# Minibinder design against a Leptospira 2-methylisocitrate lyase

The binder covered a mixed surface on 2-methylisocitrate lyase from Leptospira johnsonii. The site ran from a loop near the N terminus, across a strand and a glycine-containing loop, to a helix with exposed hydrophobic side chains. The starting design was a helical minibinder of 74 residues.

Target sequence: MPVSLLRPDCLFIPGIGDPKTIGTLVNSINGPLNVVMGLSHNQLTVEQLRSLGVRRISIGGSLARACFHLIRQAALEIMNSGTFTYADHQYSQKELCDFFAEYEAKTK

Starting binder: QTVFDIFDELQAGLASSSDEEVERRFKSARRRIKKKAKEAKDPETILAAALLLGNIAVEYGLWRQFVEAADDDN

All structures and changes in binding described here were computed, and none was measured. In each round, a script made replacements in the binder that was then the running best, and the variant was compared with that design.

## Round 1: p.Glu59Leu

For the binder in complex with the target, p.Glu59Leu was predicted to be a strongly affinity-reducing change. Glu59, in binder helix 3, had lain against target Ser58 and Ile59 and hydrogen-bonded to the backbone of target Ile59 and Gly60. With leucine, the binder could not be placed reliably. A carboxylate can accept hydrogen bonds from backbone amides and a hydrocarbon cannot, which probably explained the loss. The replacement was dropped.

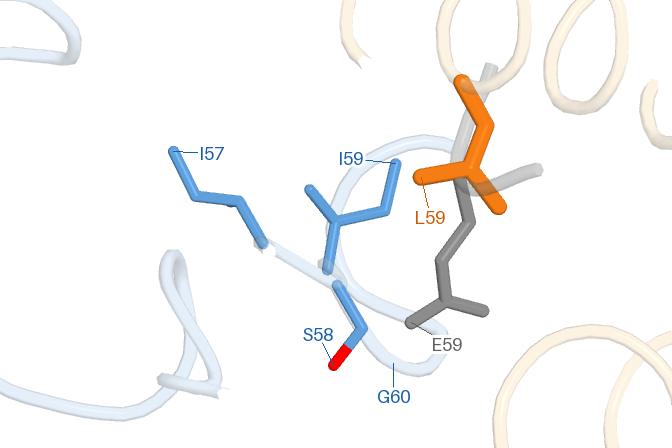
Close-up of p.Glu59Leu, with the old side chain in gray, the new one in orange, and target Ile57, Ser58, Ile59 and Gly60 in blue. Throughout, dashed lines are the polar contacts of just the one model drawn; a bond that most other predictions lack is treated as absent in the text.

## Round 2: p.Glu59Met

In the computations, p.Glu59Met was predicted to weaken binding greatly. Again no dependable bound arrangement emerged. Methionine is flexible and has roughly the reach of glutamate but accepts hydrogen bonds poorly, suggesting that the target loop needed polar partners as well as filled space. The binder kept Glu59.

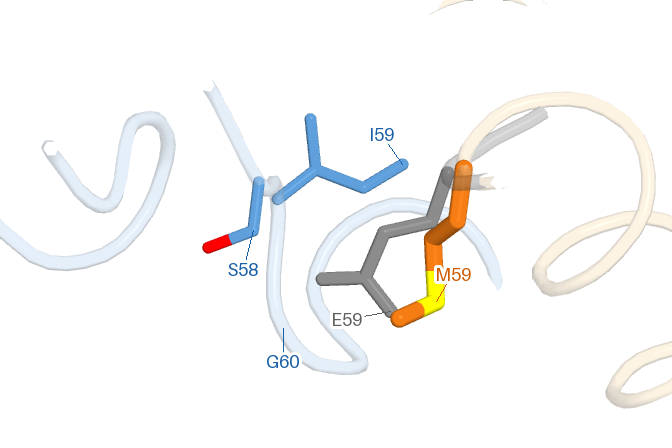
Close-up of p.Glu59Met beside target Ser58, Ile59 and Gly60.

## Round 3: p.Leu47Phe/p.Ala48Val

The binder carrying p.Leu47Phe/p.Ala48Val underperformed the running best in predicted binding. In binder helix 3, Phe47 met target Phe68 and Ile71 as leucine had, while Val48 pressed against target Phe68, which alanine had only grazed. Binder Phe4 lost its contact with that same ring. The added bulk may have crowded this hydrophobic patch, although the effects of the two replacements could not be separated. Neither was kept.

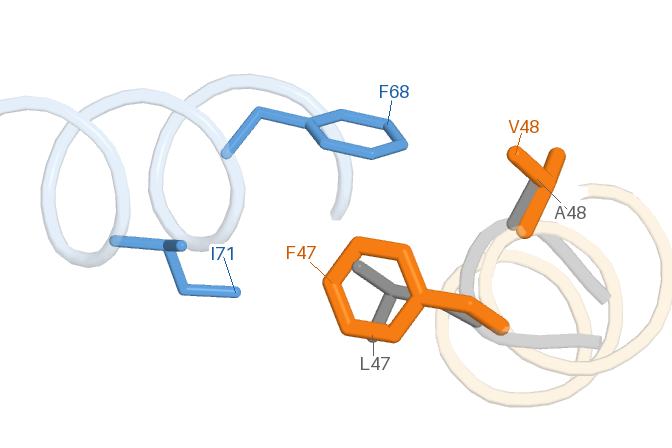
Close-up of p.Leu47Phe/p.Ala48Val with target Phe68 and Ile71.

## Round 4: p.Ala15Leu/p.Phe66Arg

The p.Ala15Leu/p.Phe66Arg variant was expected to bind more weakly than the running best. Leu15, in binder helix 1, retained alanine's contact with target Phe12. In binder helix 3, Phe66 had covered target Val46, Arg50, Val54, Arg55 and Ile57. Arg66 engaged only target Arg55, hydrogen-bonding to its backbone but bringing like charges together. Target Arg56 gained a backbone hydrogen bond from binder Ser16 and lost contact with binder Trp63.

Lost nonpolar coverage and charge repulsion were plausible causes, but neither replacement was tested alone. Both were dropped.

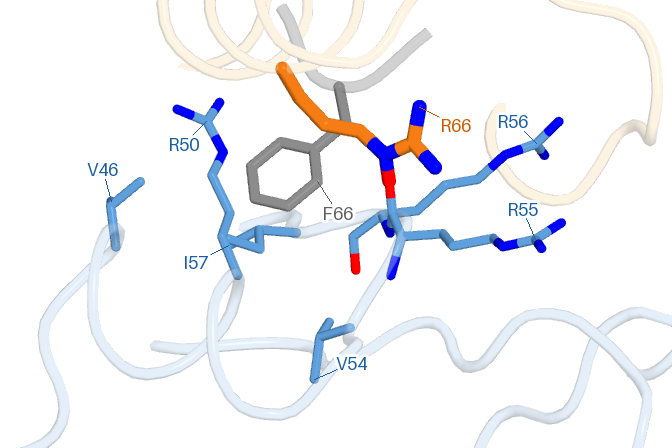
Close-up of p.Phe66Arg among target Val46, Arg50, Val54, Arg55, Arg56 and Ile57.

## Round 5: p.Ala15Arg

For p.Ala15Arg, predicted affinity came out about flat. The arginine in binder helix 1 still rested on target Phe12, and its backbone hydrogen-bonded to that of target Cys10. Binder Ser16 gained a backbone hydrogen bond to target Arg56, while binder Phe4 left target Phe68. The position appeared to tolerate a long side chain without profiting from it, and the starting design remained the running best.

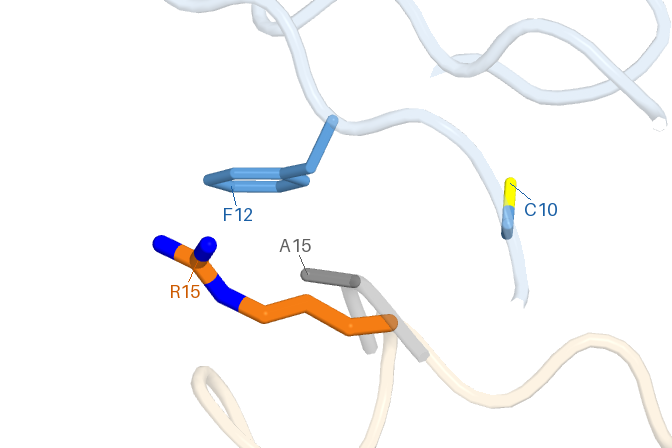
Close-up of p.Ala15Arg with target Cys10 and Phe12.

## Round 6: p.Leu14Tyr/p.Phe66Met

For the p.Leu14Tyr/p.Phe66Met variant, the computed strength of binding grew. Leu14, in binder helix 1, had offered only a backbone hydrogen bond to target Arg56. Tyrosine preserved it and also lay against target Arg56 and Ser58. In binder helix 3, Met66 held target Arg50, Arg55 and Ile57 but gave up phenylalanine's contacts with Val46 and Val54. Binder Val58 and Trp63 lost their packing against target Ile59 and Arg56, respectively.

A broad aromatic ring suits the face of a strand, making tyrosine the likelier contributor, though this round did not isolate it. Both replacements were carried forward.

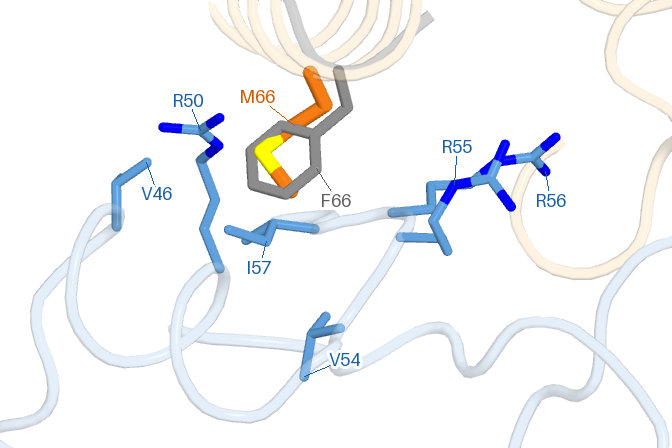
Close-up of p.Phe66Met among target Val46, Arg50, Val54, Arg55, Arg56 and Ile57.

## Round 7: p.Val67Ser

In the modelled complex, p.Val67Ser was a roughly affinity-neutral change. Neither valine nor serine at this position in binder helix 3 made lasting contact with the target, which probably explained why the added polarity mattered little. The running best kept Val67.

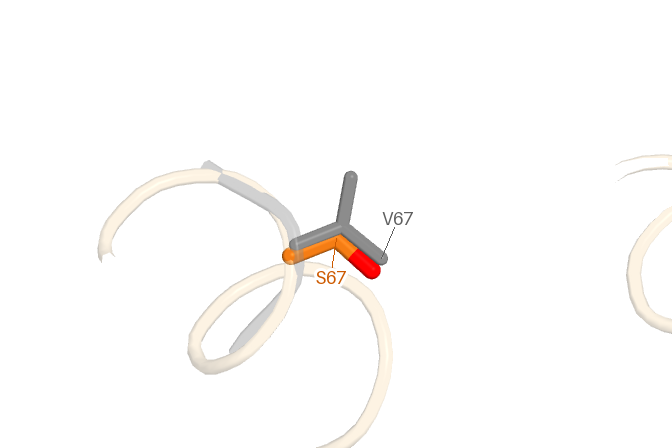
Close-up of p.Val67Ser, with no target residue near enough to be drawn.

## Round 8: p.Leu62Arg

The replacement p.Leu62Arg was predicted to weaken binding severely. Leu62, in binder helix 3, had sat against target Val46 and Ile57, whereas the variant had no well-defined position on the target. Burying a strongly polar group against these aliphatic side chains was probably too costly. Leucine was retained.

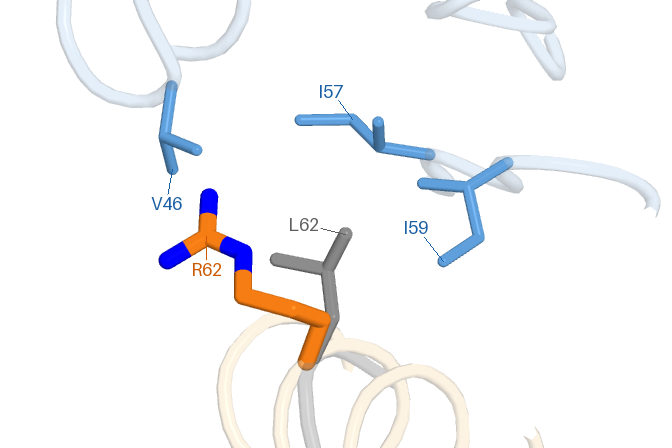
Close-up of p.Leu62Arg, with the variant laid onto the earlier design's pose beside target Val46, Ile57 and Ile59.

## Round 9: p.Ser16Thr

The binder carrying p.Ser16Thr outperformed the running best in predicted binding. Ser16, at the end of binder helix 1, had only brushed target Cys10 and Arg56. Threonine nestled against target Pro8, and its backbone hydrogen-bonded to the backbones of target Asp9 and Cys10. Binder Tyr14 also reached target Ile57, while binder Glu59 lost contact with target Ser58.

Threonine's extra methyl group may have supplied a small nonpolar surface for the proline and helped align the two main chains. This variant became the running best.

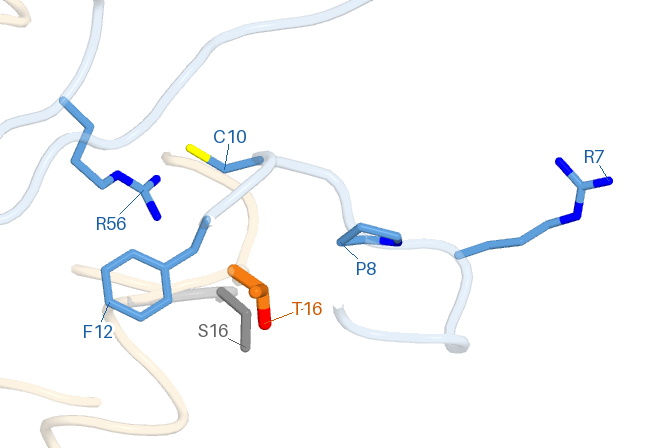
Close-up of p.Ser16Thr with target Arg7, Pro8, Cys10, Phe12 and Arg56.

## Round 10: p.Leu47Ala

Compared with the running best, the p.Leu47Ala variant was expected to bind more weakly. Leucine in binder helix 3 had reached target Phe68 and Ile71, but alanine made no persistent contact. Binder Tyr14 also lost its packing against target Ile57, and binder Glu59 regained target Ser58. Alanine was probably too short to cover the hydrophobic patch, and it was not kept.

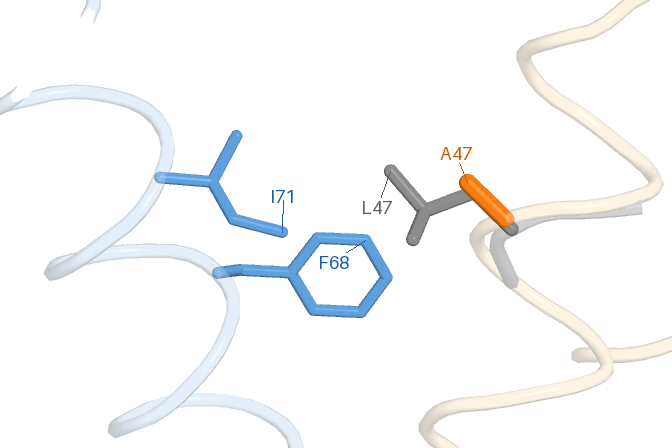
Close-up of p.Leu47Ala with target Phe68 and Ile71.

## Round 11: p.Phe7His/p.Trp63Tyr

For p.Phe7His/p.Trp63Tyr, predicted affinity went down. Phe7, in binder helix 1, had lain over target Gly60 and Gly61, while histidine covered only Gly60. In binder helix 3, Tyr63 merely skimmed target Arg56, as tryptophan had. Binder Ala15 lost a backbone hydrogen bond to target Asn34, although binder Leu51 and Glu59 picked up target Ala64 and Ser58, respectively.

Glycines leave the backbone open to a flat ring, and the smaller, more polar histidine may have suited that surface less well. The pairing left the cause uncertain, and both replacements were dropped.

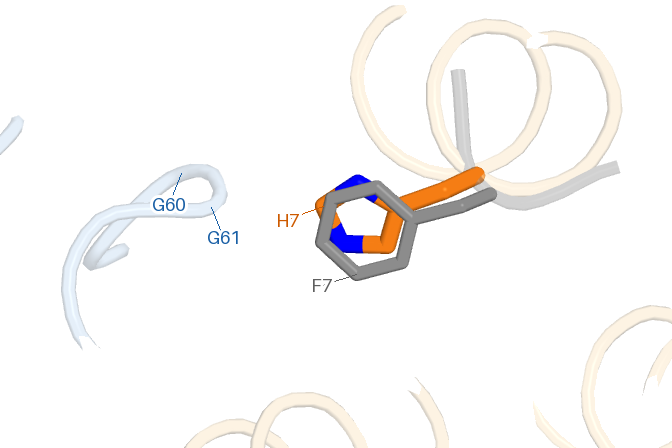
Close-up of p.Phe7His beside target Gly60 and Gly61.

## Round 12: p.Phe7Tyr/p.Gln65Arg

For the p.Phe7Tyr/p.Gln65Arg variant, the computed strength of binding shrank sharply. Binder Tyr7 still covered target Gly60 and Gly61 and added a hydrogen bond to the Gly60 backbone. In binder helix 3, Gln65 had made marginal contact with target Val46, and arginine found no stable partner. Binder Gln11 lost target Gly60, and binder Ala15 lost its bond to target Asn34. Binder Ser18 gained a backbone hydrogen bond to target Asp9, and binder Leu51 reached target Ala64.

The tyrosine hydroxyl may have shifted helix 1, but these contacts did not clearly explain so large a drop. Neither replacement was kept.

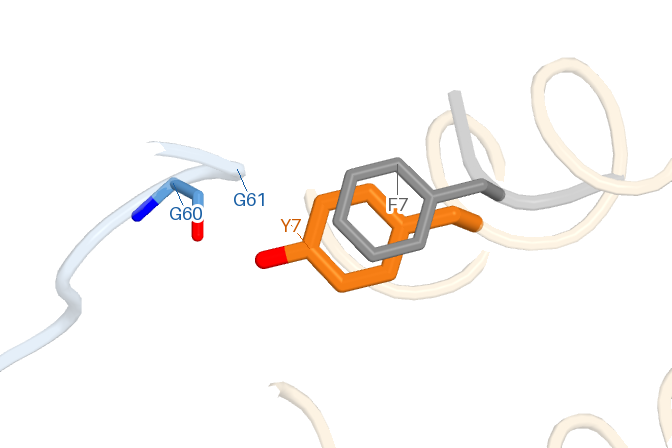
Close-up of p.Phe7Tyr beside target Gly60 and Gly61.

## Round 13: p.Glu59Arg

For the binder in complex with the target, p.Glu59Arg was computed to be a strongly affinity-reducing change. Binder Glu59 had hydrogen-bonded to the backbone of target Ile59 and Gly60, and with arginine no credible complex was obtained. Arginine's side chain is polar but donates hydrogen bonds. Together with rounds 1 and 2, this suggested that the site needed an acceptor. Glutamate stayed.

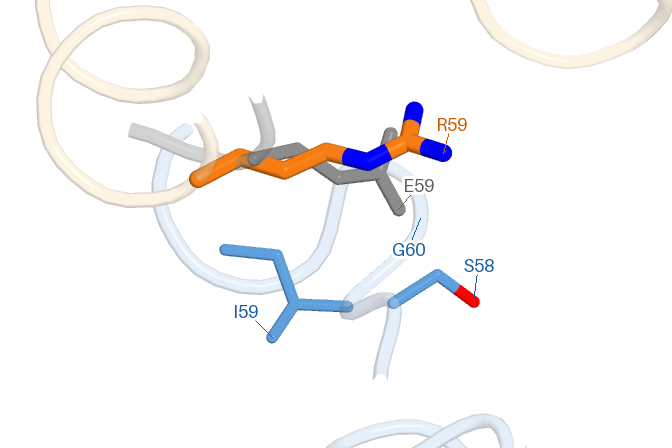
Close-up of p.Glu59Arg beside target Ser58, Ile59 and Gly60.

## Round 14: p.Leu51Tyr/p.Leu62Gln

The pair p.Leu51Tyr/p.Leu62Gln was predicted to weaken binding greatly. In binder helix 3, Leu51 had contacted target Cys67 and Phe68, and Leu62 had contacted target Val46 and Ile57. The variant's placement was too uncertain to assign contacts. Tyrosine may have been too bulky, or glutamine, like arginine before it, too polar for its hydrophobic surroundings. Both leucines were retained.

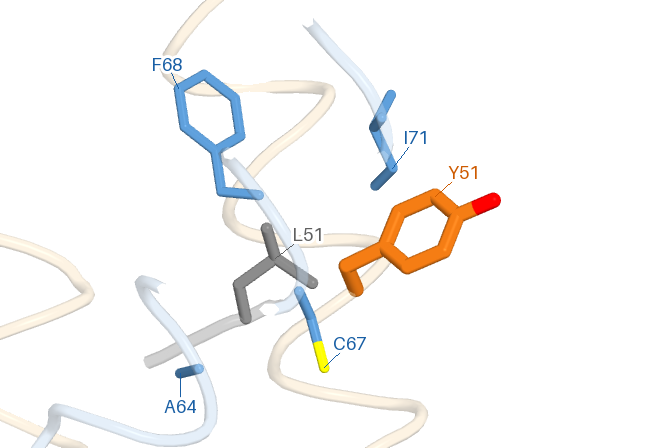
Close-up of p.Leu51Tyr with target Ala64, Cys67, Phe68 and Ile71.

## Round 15: p.Phe7Tyr/p.Thr16Ile

The binder carrying p.Phe7Tyr/p.Thr16Ile fell far short of the running best in predicted binding. In binder helix 1, Tyr7 stayed over target Gly60 and Gly61, this time hydrogen-bonding to the Gly61 backbone. Binder Ile16 kept threonine's contact with target Pro8 and its main-chain bond to Asp9, but lost the bond to Cys10.

As in round 12, binder Gln11 and Ala15 lost their contacts with target Gly60 and Asn34, respectively. New contacts from binder Ser18, Leu51 and Asn55 did not compensate. The recurring pattern hinted that Tyr7 disturbed helix 1, though it was never tried alone. The pair was dropped.

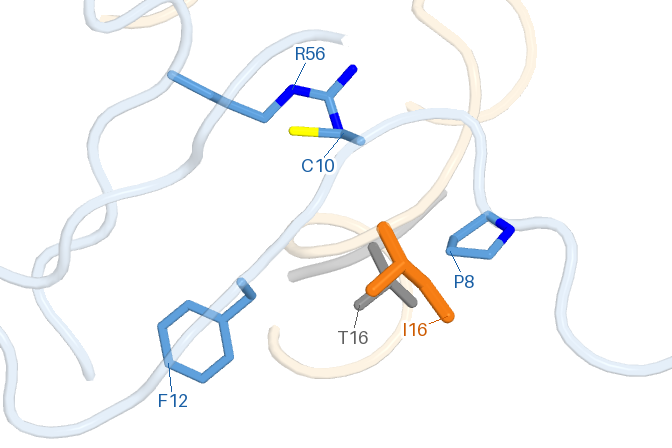
Close-up of p.Thr16Ile with target Pro8, Cys10, Phe12 and Arg56.

## Round 16: p.Tyr14Leu

The p.Tyr14Leu variant was expected to bind more weakly than the running best. Binder Tyr14 had lain along target Arg56, Ile57 and Ser58 and hydrogen-bonded to the Ile57 backbone. Leucine retained only the backbone hydrogen bond to target Arg56. Binder Ala15 lost its bond to target Asn34, and binder Thr16 its bonds to target Asp9 and Cys10, while binder Glu59 regained target Ser58.

This reversion isolated one replacement from round 6 and supported a contribution from tyrosine itself, perhaps partly through steadying the end of helix 1. Tyrosine was kept.

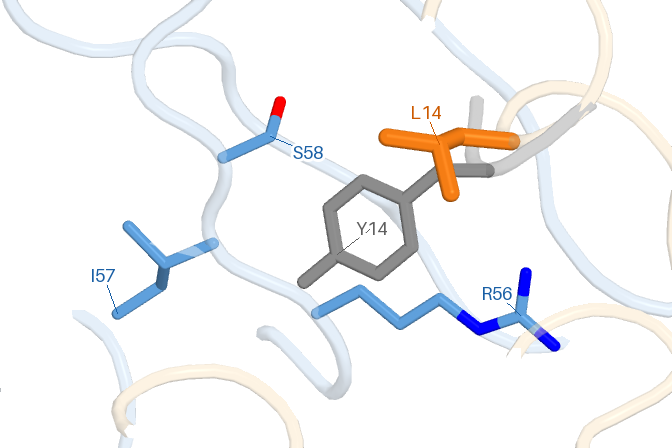
Close-up of p.Tyr14Leu with target Arg56, Ile57 and Ser58.

## Final design

The overall best was the design from round 9, carrying p.Leu14Tyr/p.Ser16Thr/p.Phe66Met. It was predicted to bind far better than the starting design, and its interface was modelled with confidence.

Final binder: QTVFDIFDELQAGYATSSDEEVERRFKSARRRIKKKAKEAKDPETILAAALLLGNIAVEYGLWRQMVEAADDDN

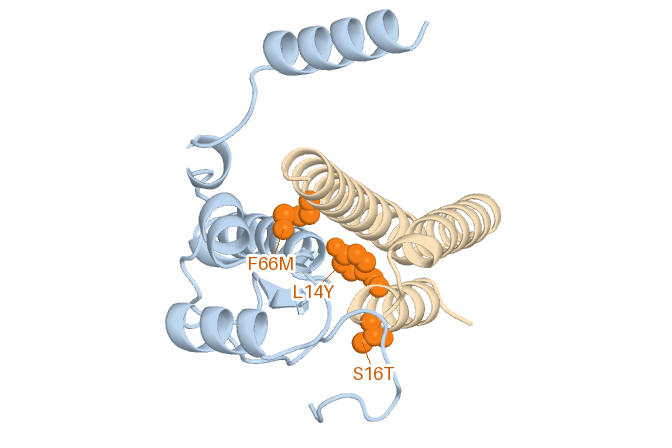
The whole final complex, with the target in pale blue, the binder in pale orange, and the side chains that differ from the start as orange spheres.

## What the predictions favored

On binder helix 3, the predictions favored polar groups facing the target's exposed backbone, flanked by hydrophobic side chains. Binder Glu59 was the clearest requirement, apparently as an acceptor for target Ile59 and Gly60. Binder Asn55 also bonded to the backbone, at target Gly60, Leu63 and Ala64, but was never varied. Leucine was favored at binder positions 47 and 51, around target Phe68, and at 62, against target Val46 and Ile57. Binder position 66 accommodated phenylalanine or methionine, with no separate evidence that methionine was better.

On binder helix 1, the predictions favored Tyr14 along the target strand, Thr16 against the target's N-terminal loop and, less certainly, Phe7 over target Gly60 and Gly61. Binder Asp19 and Asp73 formed salt bridges with target Arg56 and Arg50, respectively, whose value went untested.

The changes to avoid in the binder were removing the carboxylate at 59, placing arginine at 62 and trimming 47 to alanine. Paired replacements also argued, more tentatively, against extra bulk at 47, 48 or 51, glutamine at 62, arginine at 66, isoleucine at 16, and histidine or tyrosine at 7. Several variants gained a hydrogen bond yet lost predicted affinity, so a new bond had to be weighed against the contacts lost around it.